Substitutions in a nanobody against a Ruminococcus transcriptional regulator

The target is a transcriptional regulator from Ruminococcus, or possibly one domain of it: MLKVEMKEINSIIGTVNGIYREAARKLGVSDSELNILYMIYDQGEGCRQSTICRMTNLPRTTVNSSLRRLEKAGMIYLKQGEGRNTLIYLTPRGSEHMKSTAERLVAAENAFYTRWTAEEREQFTALYRRFAQDLAAEVEKI

The starting nanobody, numbered sequentially along its chain, is: QVQLVESGGGLVQAEGSLRLSCLVSGDVDGVLSMGWYRQAPGKQREFVARITGNGDTDYADSVRGRFTISKDNSKKTLYLQMGSLQPEDTAVYYCRLLSLEDYWGQGTQVTVSS

Co-folded model of the target and the binder:
């Protein structure tokens, strides 16, 4: 059975992950913090900590420790939501932090991604999702 | 459970307009994007328009300038305003909500007569 095709894609994924780690380094934040800030930016103020955990696929302890660090640094404040959910809000200093980190990353992504055609963006997203779904299904069989 | 229900389809003459609606029911968490897709008889389902969580929009080239996607978060409703309709726009139009899971409506028929 031929398996050479996946080696190329796996190499590309590794390269992309390395580029995102370099972006975090240049922005002065950890990889986990950048990911969390990105999702808070995307979901908006008042989003749930549980949503951030699910969307980032980061361990709950990692998300919790990162949020506590941001709170101690005066970047966010947390409110008790319904049930056991914690809601995340930005302080004015947190909004400035967001502009210097996640927003710059989004801008860098958009600098090239908007030059793709809408069909290319749709196809890329659809194939990447199918890849994740098919891989998950086959990994489950292990 | 999340459900998507499309409405607003029907028969319209060429150059006419229609507005499709998609009502989202249920508790949806972590929405990445919402969009419209269409499928003509004997053809593959194709992308029409998408709106992301932060409000950015994207359109297939075939509908750019004629169709407008929008949403009203308070009404949990996604819209597609279709203008300058042509017979080739005839299709079943599907609403899609992408979150951690991928949700599809059952579709609404749009028929454009000459």
């Amino acid at each position: 059975m031929l398996k050479v095709e996946m080696k190329e894609i796996n190499s590309i994924i590794g390269t992309v992950n390395g580029i995102y780690r370099e972006a975090a380094r240049k922005l002065g934040v950890s990889d986990s913090e950048l990911n969390i800030l990105y999702m808070i930016y995307d979901q908006g103020e008042g989003c749930r900590q549980s949503t951030i955990c699910r969307m980032t696929n980061l361990p709950r302890t990692t998300v919790n420790s990162s949020l506590r660090r941001l709170e101690k640094a005066g970047m966010i404040y947390l409110k008790q939501g319904e049930g056991r959910n914690t809601l995340i809000y930005l302080t004015p200093r947190g909004s400035e932090h967001m502009k210097s980190t996640a927003e710059r990353l989004v801008a860098a992504e958009n600098a090239f991604y908007t030059r793709w055609t809408a069909e290319e963006r749709e196809q890329f997203t659809a194939l990447y999702r199918r890849f994740a779904q098919d891989l998950a299904a086959e990994v489950e069989k292990i | 459970q999340v459900q998507l229900v499309e409405s607003g389809g029907g028969l319209v003459q060429a150059e006419g307009s229609l507005r499709l609606s998609c009502l989202v029911s249920g508790d949806v968490d972590g929405v990445l994007s919402m969009g419209w897709y269409r499928q003509a008889p004997g053809k593959q389902r194709e992308f029409v328009a998408r709106i992301t969580g932060n409000g950015d929009t994207d359109y297939a080239d075939s509908v750019r300038g004629r169709f407008t996607i929008s949403k009203d978060n308070s009404k949990k409703t996604l819209y597609l305003q279709m203008g300058s309709l042509q017979p080739e726009d005839t299709a079943v139009y599907y609403c899609r909500l992408l979150s951690l899971e991928d949700y599809w409506g059952q579709g609404t028929q749009v028929t454009v007569s000459s």

All structures and outcomes here come from computed predictions, not from measurements.

The first mutant is Val31→Trp/Arg50→Tyr. In the starting design, our initial template, Val31 in CDR1 makes a backbone hydrogen bond to target Gln43, while Arg50 in CDR2 forms a salt bridge with target Glu122 and lies near target Arg121. The predicted effect is strongly negative, and no reliable binding pose emerges. Tyrosine cannot replace the charge that pairs with Glu122, and tryptophan may be too bulky, but their effects cannot be separated.

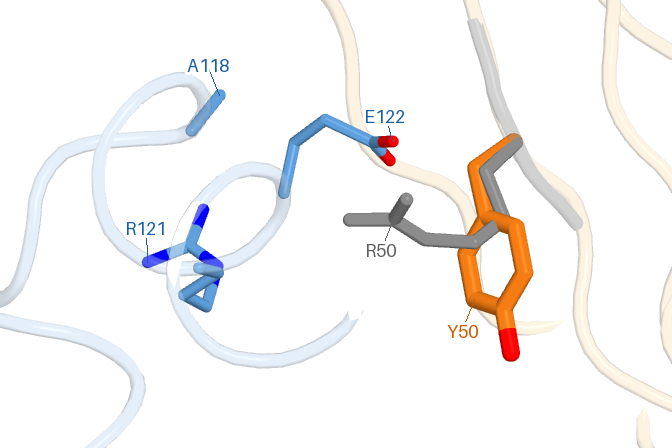
Arg50→Tyr laid onto the template's pose near target Ala118, Arg121 and Glu122, with the old side chain gray, the new one orange and target residues blue. Dashes in these pictures mark polar contacts in a single prediction; the discussion ignores those that don't recur across predictions.

Asp56→Ser changes a CDR2 residue that has no consistent contact with the target. The modelled interface improves, and this mutant becomes the template. Serine makes no consistent contact either, so the contacts do not explain the gain.

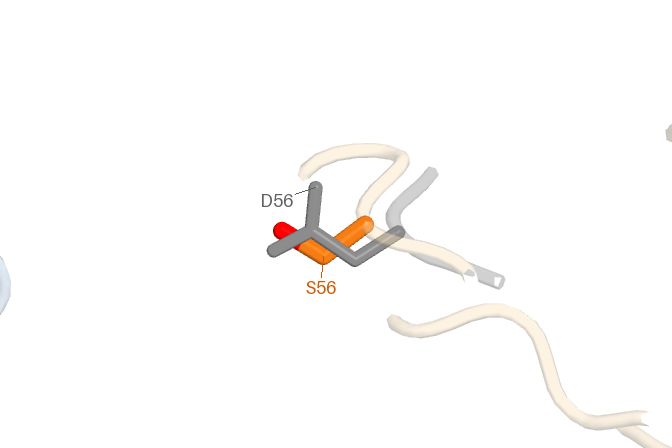
Asp56→Ser, with no target residue close enough to be drawn.

Asp27→Tyr/Leu98→Gly/Asp102→Val reaches into two loops. Asp27 in CDR1 forms a salt bridge with Arg48 in a target loop. In CDR3, Leu98 rests against target Arg129, which Asp102 only grazes. The mutant is predicted to bind much worse and cannot be placed with confidence. Losing a charge pair, a packing side chain and an acid near an arginine could each contribute.

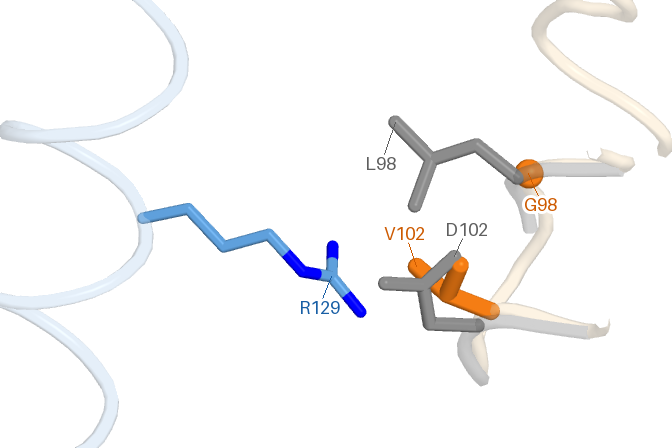
Leu98→Gly and Asp102→Val laid onto the template's pose beside target Arg129.

Leu98→Pro alters just the CDR3 leucine that leans on target Arg129. The modelled interface deteriorates sharply, leaving no dependable pose. Proline restricts the backbone and lacks an amide hydrogen, so it probably disturbs the conformation leading into CDR3.

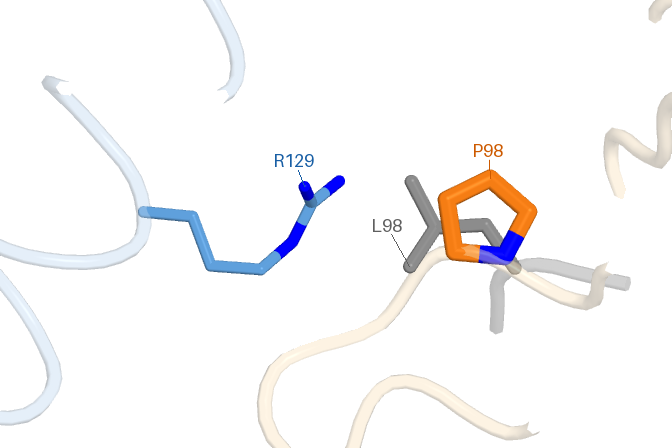
Leu98→Pro beside target Arg129.

Asn54→Asp/Asp58→Glu makes two modest changes in CDR2. Asn54 brushes target Tyr41 and Asp42, and Asp58 forms a salt bridge with target Arg121. The predicted effect is large and negative, with no trustworthy placement of the binder. A new acid beside Asp42 may be repelled, and the longer glutamate may suit its site less well despite keeping the charge.

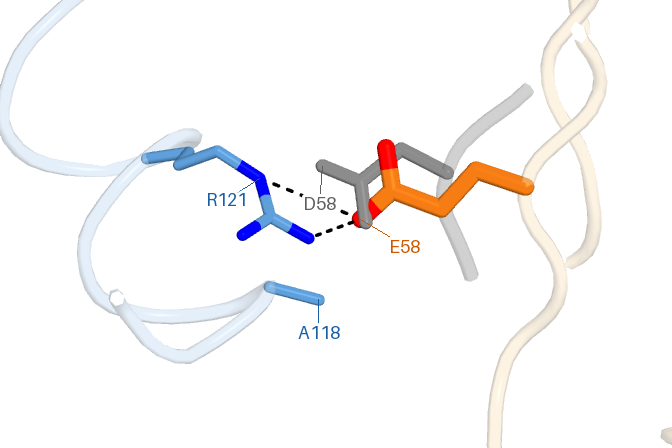
Asp58→Glu near target Ala118 and Arg121.

In Asp29→Trp/Arg50→Phe, aromatic rings replace two charged residues. Asp29 in CDR1 sits against target Thr51, hydrogen-bonds to it and pairs with target Arg54, while Arg50 pairs with target Glu122. Predicted binding is much worse, and the pose is unresolved. Neither ring can form a salt bridge, which plausibly weakens the hold on separate helices of the target.

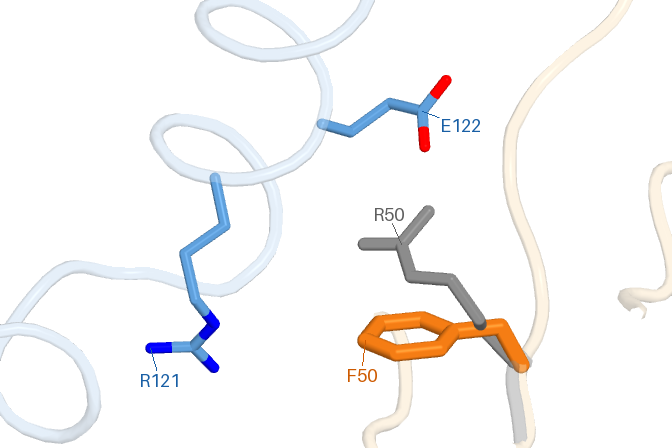
Arg50→Phe laid onto the template's pose near target Arg121 and Glu122.

Gly53→Leu/Leu100→Glu changes a CDR2 glycine in faint contact with target Asp42 and a CDR3 leucine lying against target Arg54. The modelled interface deteriorates badly, and no convincing pose is found. Glutamate might seem a natural partner for arginine, but this site may prefer nonpolar contact with the arginine's carbon chain. Leucine could also be an awkward fit at 53.

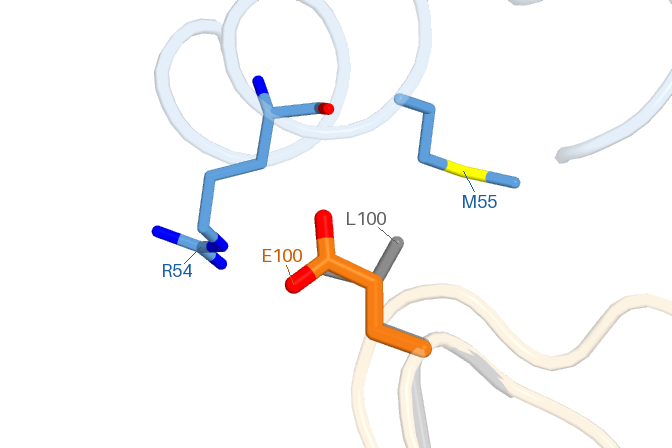
Leu100→Glu laid onto the template's pose near target Arg54 and Met55.

Gly53→Ile/Leu98→Asp revisits the glycine near target Asp42 and the leucine against target Arg129. The predicted effect is neutral, and the template stays. Ile53 now nestles against target Asp42 and Gln43, and Asp98 forms a salt bridge with Arg129. Evidently position 53 can hold a sizeable side chain and 98 need not be hydrophobic, although a gain at one could mask a loss at the other.

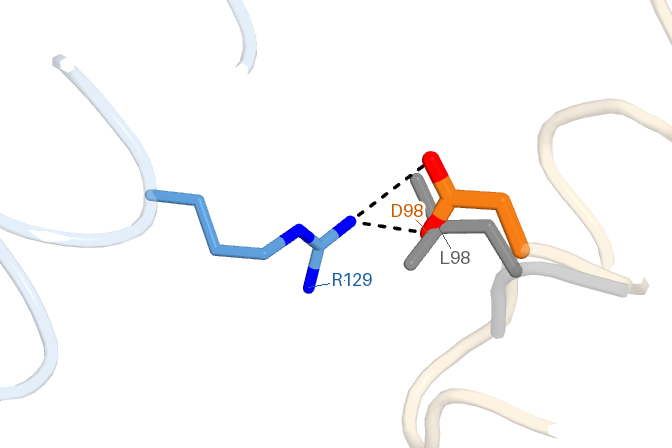
Leu98→Asp beside target Arg129.

Val31→Ile/Asn54→Asp enlarges the valine whose backbone bonds to target Gln43 and puts a charge on the residue skimming target Tyr41 and Asp42. This mutant is predicted to bind worse. Ile31 keeps the backbone bond, Asp54 remains in light contact with Asp42 alone, and binder Leu100 gains a backbone hydrogen bond to target Arg129. Repulsion between the aspartates is a reasonable suspect, and would fit the earlier mutant containing Asp54.

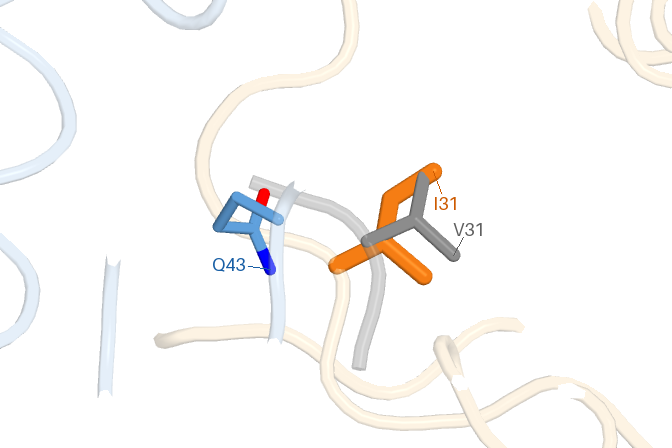
Val31→Ile beside target Gln43.

Gly53→Asn/Leu98→Val again changes the glycine at the edge of target Asp42 and the leucine on target Arg129. The predicted effect is positive, and both substitutions enter the template. Asn53 hydrogen-bonds to the backbone of Asp42, while the shorter Val98 only just reaches Arg129. A neutral amide is well suited to bonding beside an acidic residue, though the valine may share the credit.

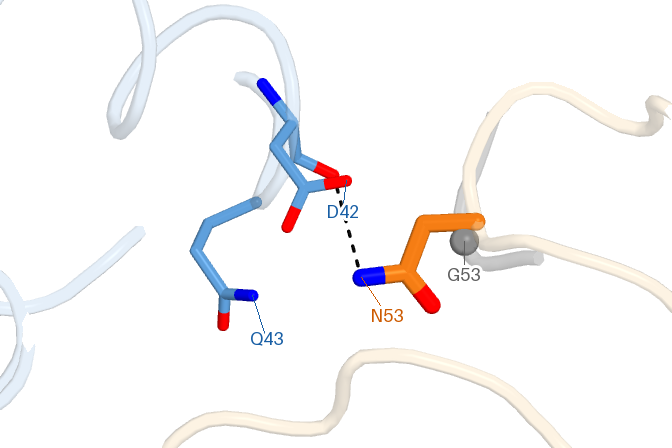
Gly53→Asn near target Asp42 and Gln43.

Leu32→Pro replaces a CDR1 side chain that lies against target Met55. The modelled interface deteriorates severely, and the binder has no reliable pose. The hydrophobic contact may matter, but proline could also distort the backbone right beside Val31 and its bond to target Gln43.

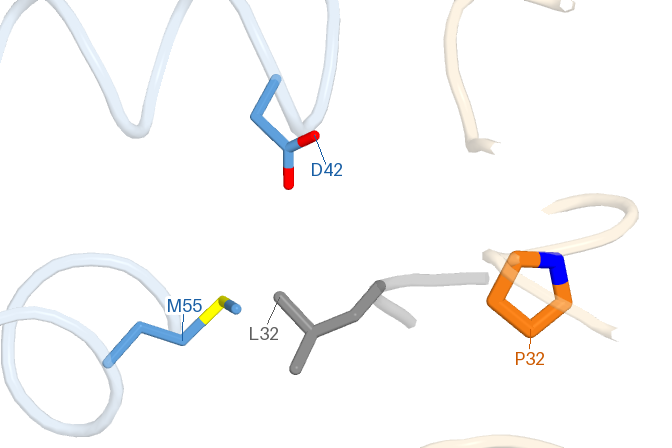
Leu32→Pro laid onto the template's pose near target Asp42 and Met55.

Leu32→Ser/Tyr59→Val/Leu100→Phe touches all three CDRs. Leu32 contacts target Met55, Tyr59 grazes target Ala118, and Leu100 rests on target Arg54. The mutant is predicted to bind better, and all three substitutions are carried forward. Ser32 and Val59 make only marginal contact, and binder Asp29 loses its salt bridge with Arg54, but Phe100 spreads across target Thr51, Arg54 and Met55. Its broad ring may take over the covering of Met55, although no substitution is isolated here. Since serine is tolerated at 32, the trouble with proline there probably lay in the backbone.

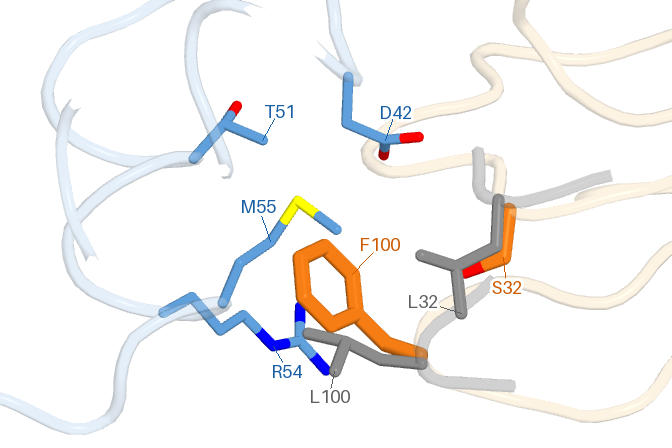
Leu100→Phe and Leu32→Ser near target Asp42, Thr51, Arg54 and Met55.

Val31→Ile now appears alone, at the residue whose backbone bonds to target Gln43. The modelled interface is essentially unchanged, and the template keeps valine. The bond persists, as expected for an interaction that does not use the side chain. This adds to the suspicion that Asp54 caused the loss in Val31→Ile/Asn54→Asp, though the template has changed since then.

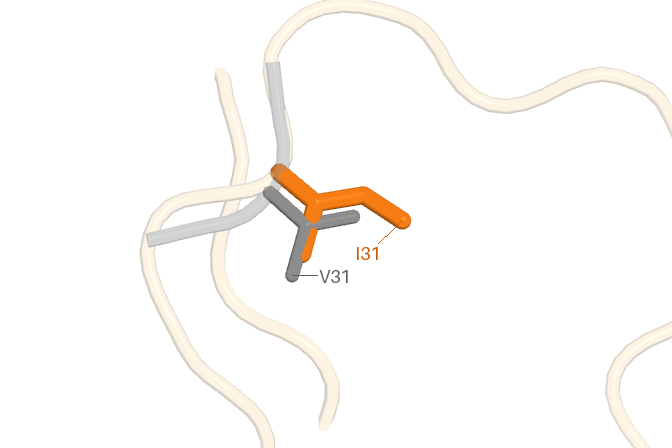
Val31→Ile, with no target residue near enough to appear.

Arg50→Ser/Asn53→Ser shortens the CDR2 residues that pair with target Glu122 and bond to the backbone of target Asp42. The predicted effect is strongly negative. Ser53 keeps the backbone bond and also hydrogen-bonds to the Asp42 side chain, whereas Ser50 has no lasting target contact. Binder Arg96 picks up a salt bridge with Glu122, without rescuing the design. Losing Arg50 is the likelier cause, in line with both earlier mutants that removed it.

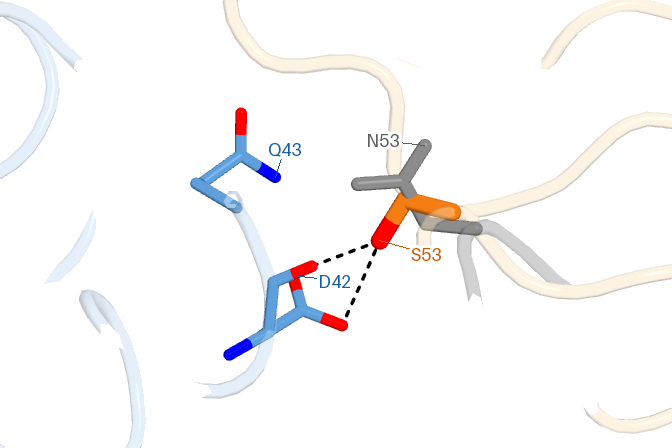
Asn53→Ser near target Asp42 and Gln43.

Arg96→Asp reverses the charge of a CDR3 residue that sits close to the likewise positive target Arg129. Predicted binding gets worse, and the arginine stays. Asp96 makes little contact with Arg129. Binder Asp102 gains a salt bridge to Arg129 and a hydrogen bond to target Gln133, but Arg50 now lies near Arg129 too, so the repulsion may simply have moved. Arg96 can also pair with target Glu122, as it does in the starting design, and an acid probably suits that neighborhood less well.

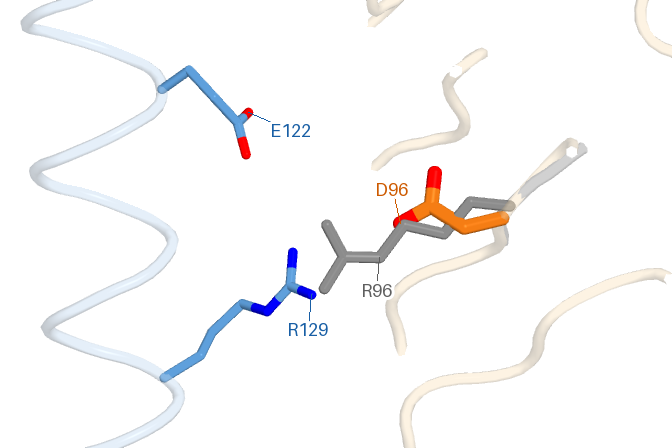
Arg96→Asp near target Glu122 and Arg129.

Val31→Ile/Asn53→Gln adds a carbon each to the residues that hydrogen-bond with target Gln43 and the backbone of target Asp42. The mutant is predicted to bind about as well as the template, which is retained. Ile31 preserves its backbone bond, while Gln53 gives up the bond to Asp42 and settles against Gln43. That bond therefore seems replaceable, perhaps because the new packing compensates.

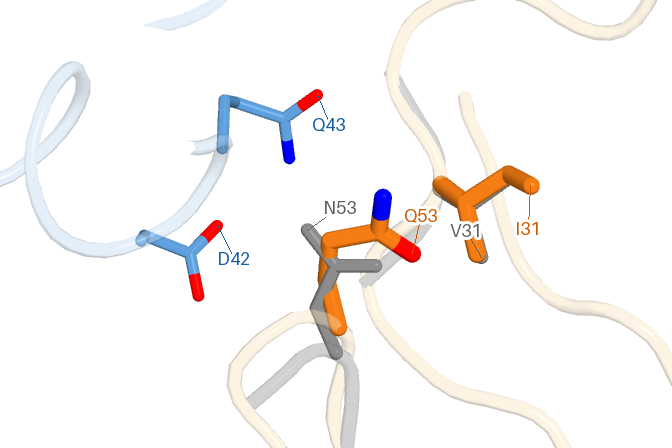
Asn53→Gln and Val31→Ile near target Asp42 and Gln43.

Asp58→Glu/Val98→Leu/Phe100→Leu lengthens a CDR2 acid and restores two original CDR3 leucines. Asp58 contacts target Ala118 and pairs with Arg121, Val98 skims target Arg129, and Phe100 covers target Thr51, Arg54 and Met55. The modelled interface deteriorates greatly. Glu58 keeps the aspartate's contacts, Leu98 lightly meets target Thr125 and Arg129, and Leu100 reaches Arg54 and Met55 but not Thr51. Binder Asp29 regains its salt bridge with Arg54, and binder Ser99 gains a backbone bond to Arg129. Leucine may cover too little now that position 32 is a small serine, but Glu58, present in an earlier large loss, is also a suspect.

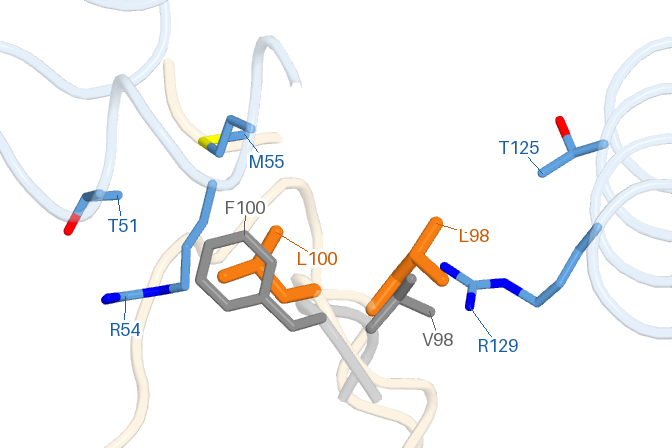
Phe100→Leu and Val98→Leu near target Thr51, Arg54, Met55, Thr125 and Arg129.

Asp27→Arg/Asp58→Trp/Phe100→Leu replaces the acids paired with target Arg48 and Arg121, along with the ring over target Thr51, Arg54 and Met55. The mutant is predicted to bind far worse. Arg27 finds a salt bridge with target Glu82 but sits near the like charge of Arg48, Trp58 leans on Arg121 without a charge pair, and Leu100 holds only Arg54. The pose shifts, and framework Tyr37 no longer lies snugly against target Glu122. Poorer charge matching and reduced packing probably both contribute.

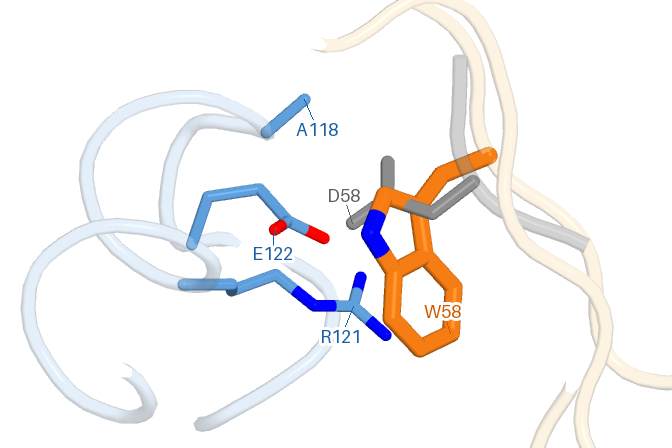
Asp58→Trp near target Ala118, Arg121 and Glu122.

The best design overall carries Leu32→Ser/Gly53→Asn/Asp56→Ser/Tyr59→Val/Leu98→Val/Leu100→Phe. It is predicted to bind far better than the starting nanobody, with moderate confidence in the modelled interface.

Its sequence is: QVQLVESGGGLVQAEGSLRLSCLVSGDVDGVSSMGWYRQAPGKQREFVARITNNGSTDVADSVRGRFTISKDNSKKTLYLQMGSLQPEDTAVYYCRLVSFEDYWGQGTQVTVSS

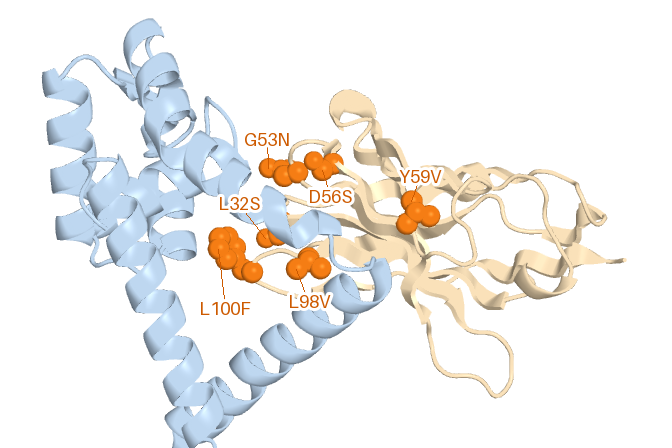
The final complex, with the target pale blue, the binder pale orange and side chains that differ from the start shown as orange spheres.

Against this target, the predictions favor matched charges alongside a well-covered patch of helix. On the binder, that means arginine at 50 for target Glu122, supported by framework Tyr37 and Phe47, and aspartates at 27 and 58 for target Arg48 and Arg121. They favor an aromatic ring at 100 over target Thr51, Arg54 and Met55, with Asp29 hydrogen-bonding to Thr51. These preferences rest on mutants with several substitutions, so each one's individual weight is uncertain.

Near target Asp42 and Gln43, the predictions favor a neutral residue at binder position 53, either asparagine or glutamine, and valine or isoleucine at 31, where the backbone makes the bond. Valine serves at 98, and serine is preferred to aspartate at 56 despite making no steady contact. The clearest things to avoid are proline at 32 or 98 and aspartate in place of Arg96, even though that arginine lies near target Arg129. With less certainty, the predictions also argue against an acid at 54 or 100, lengthening Asp58, and trading the charged anchors for aromatic bulk.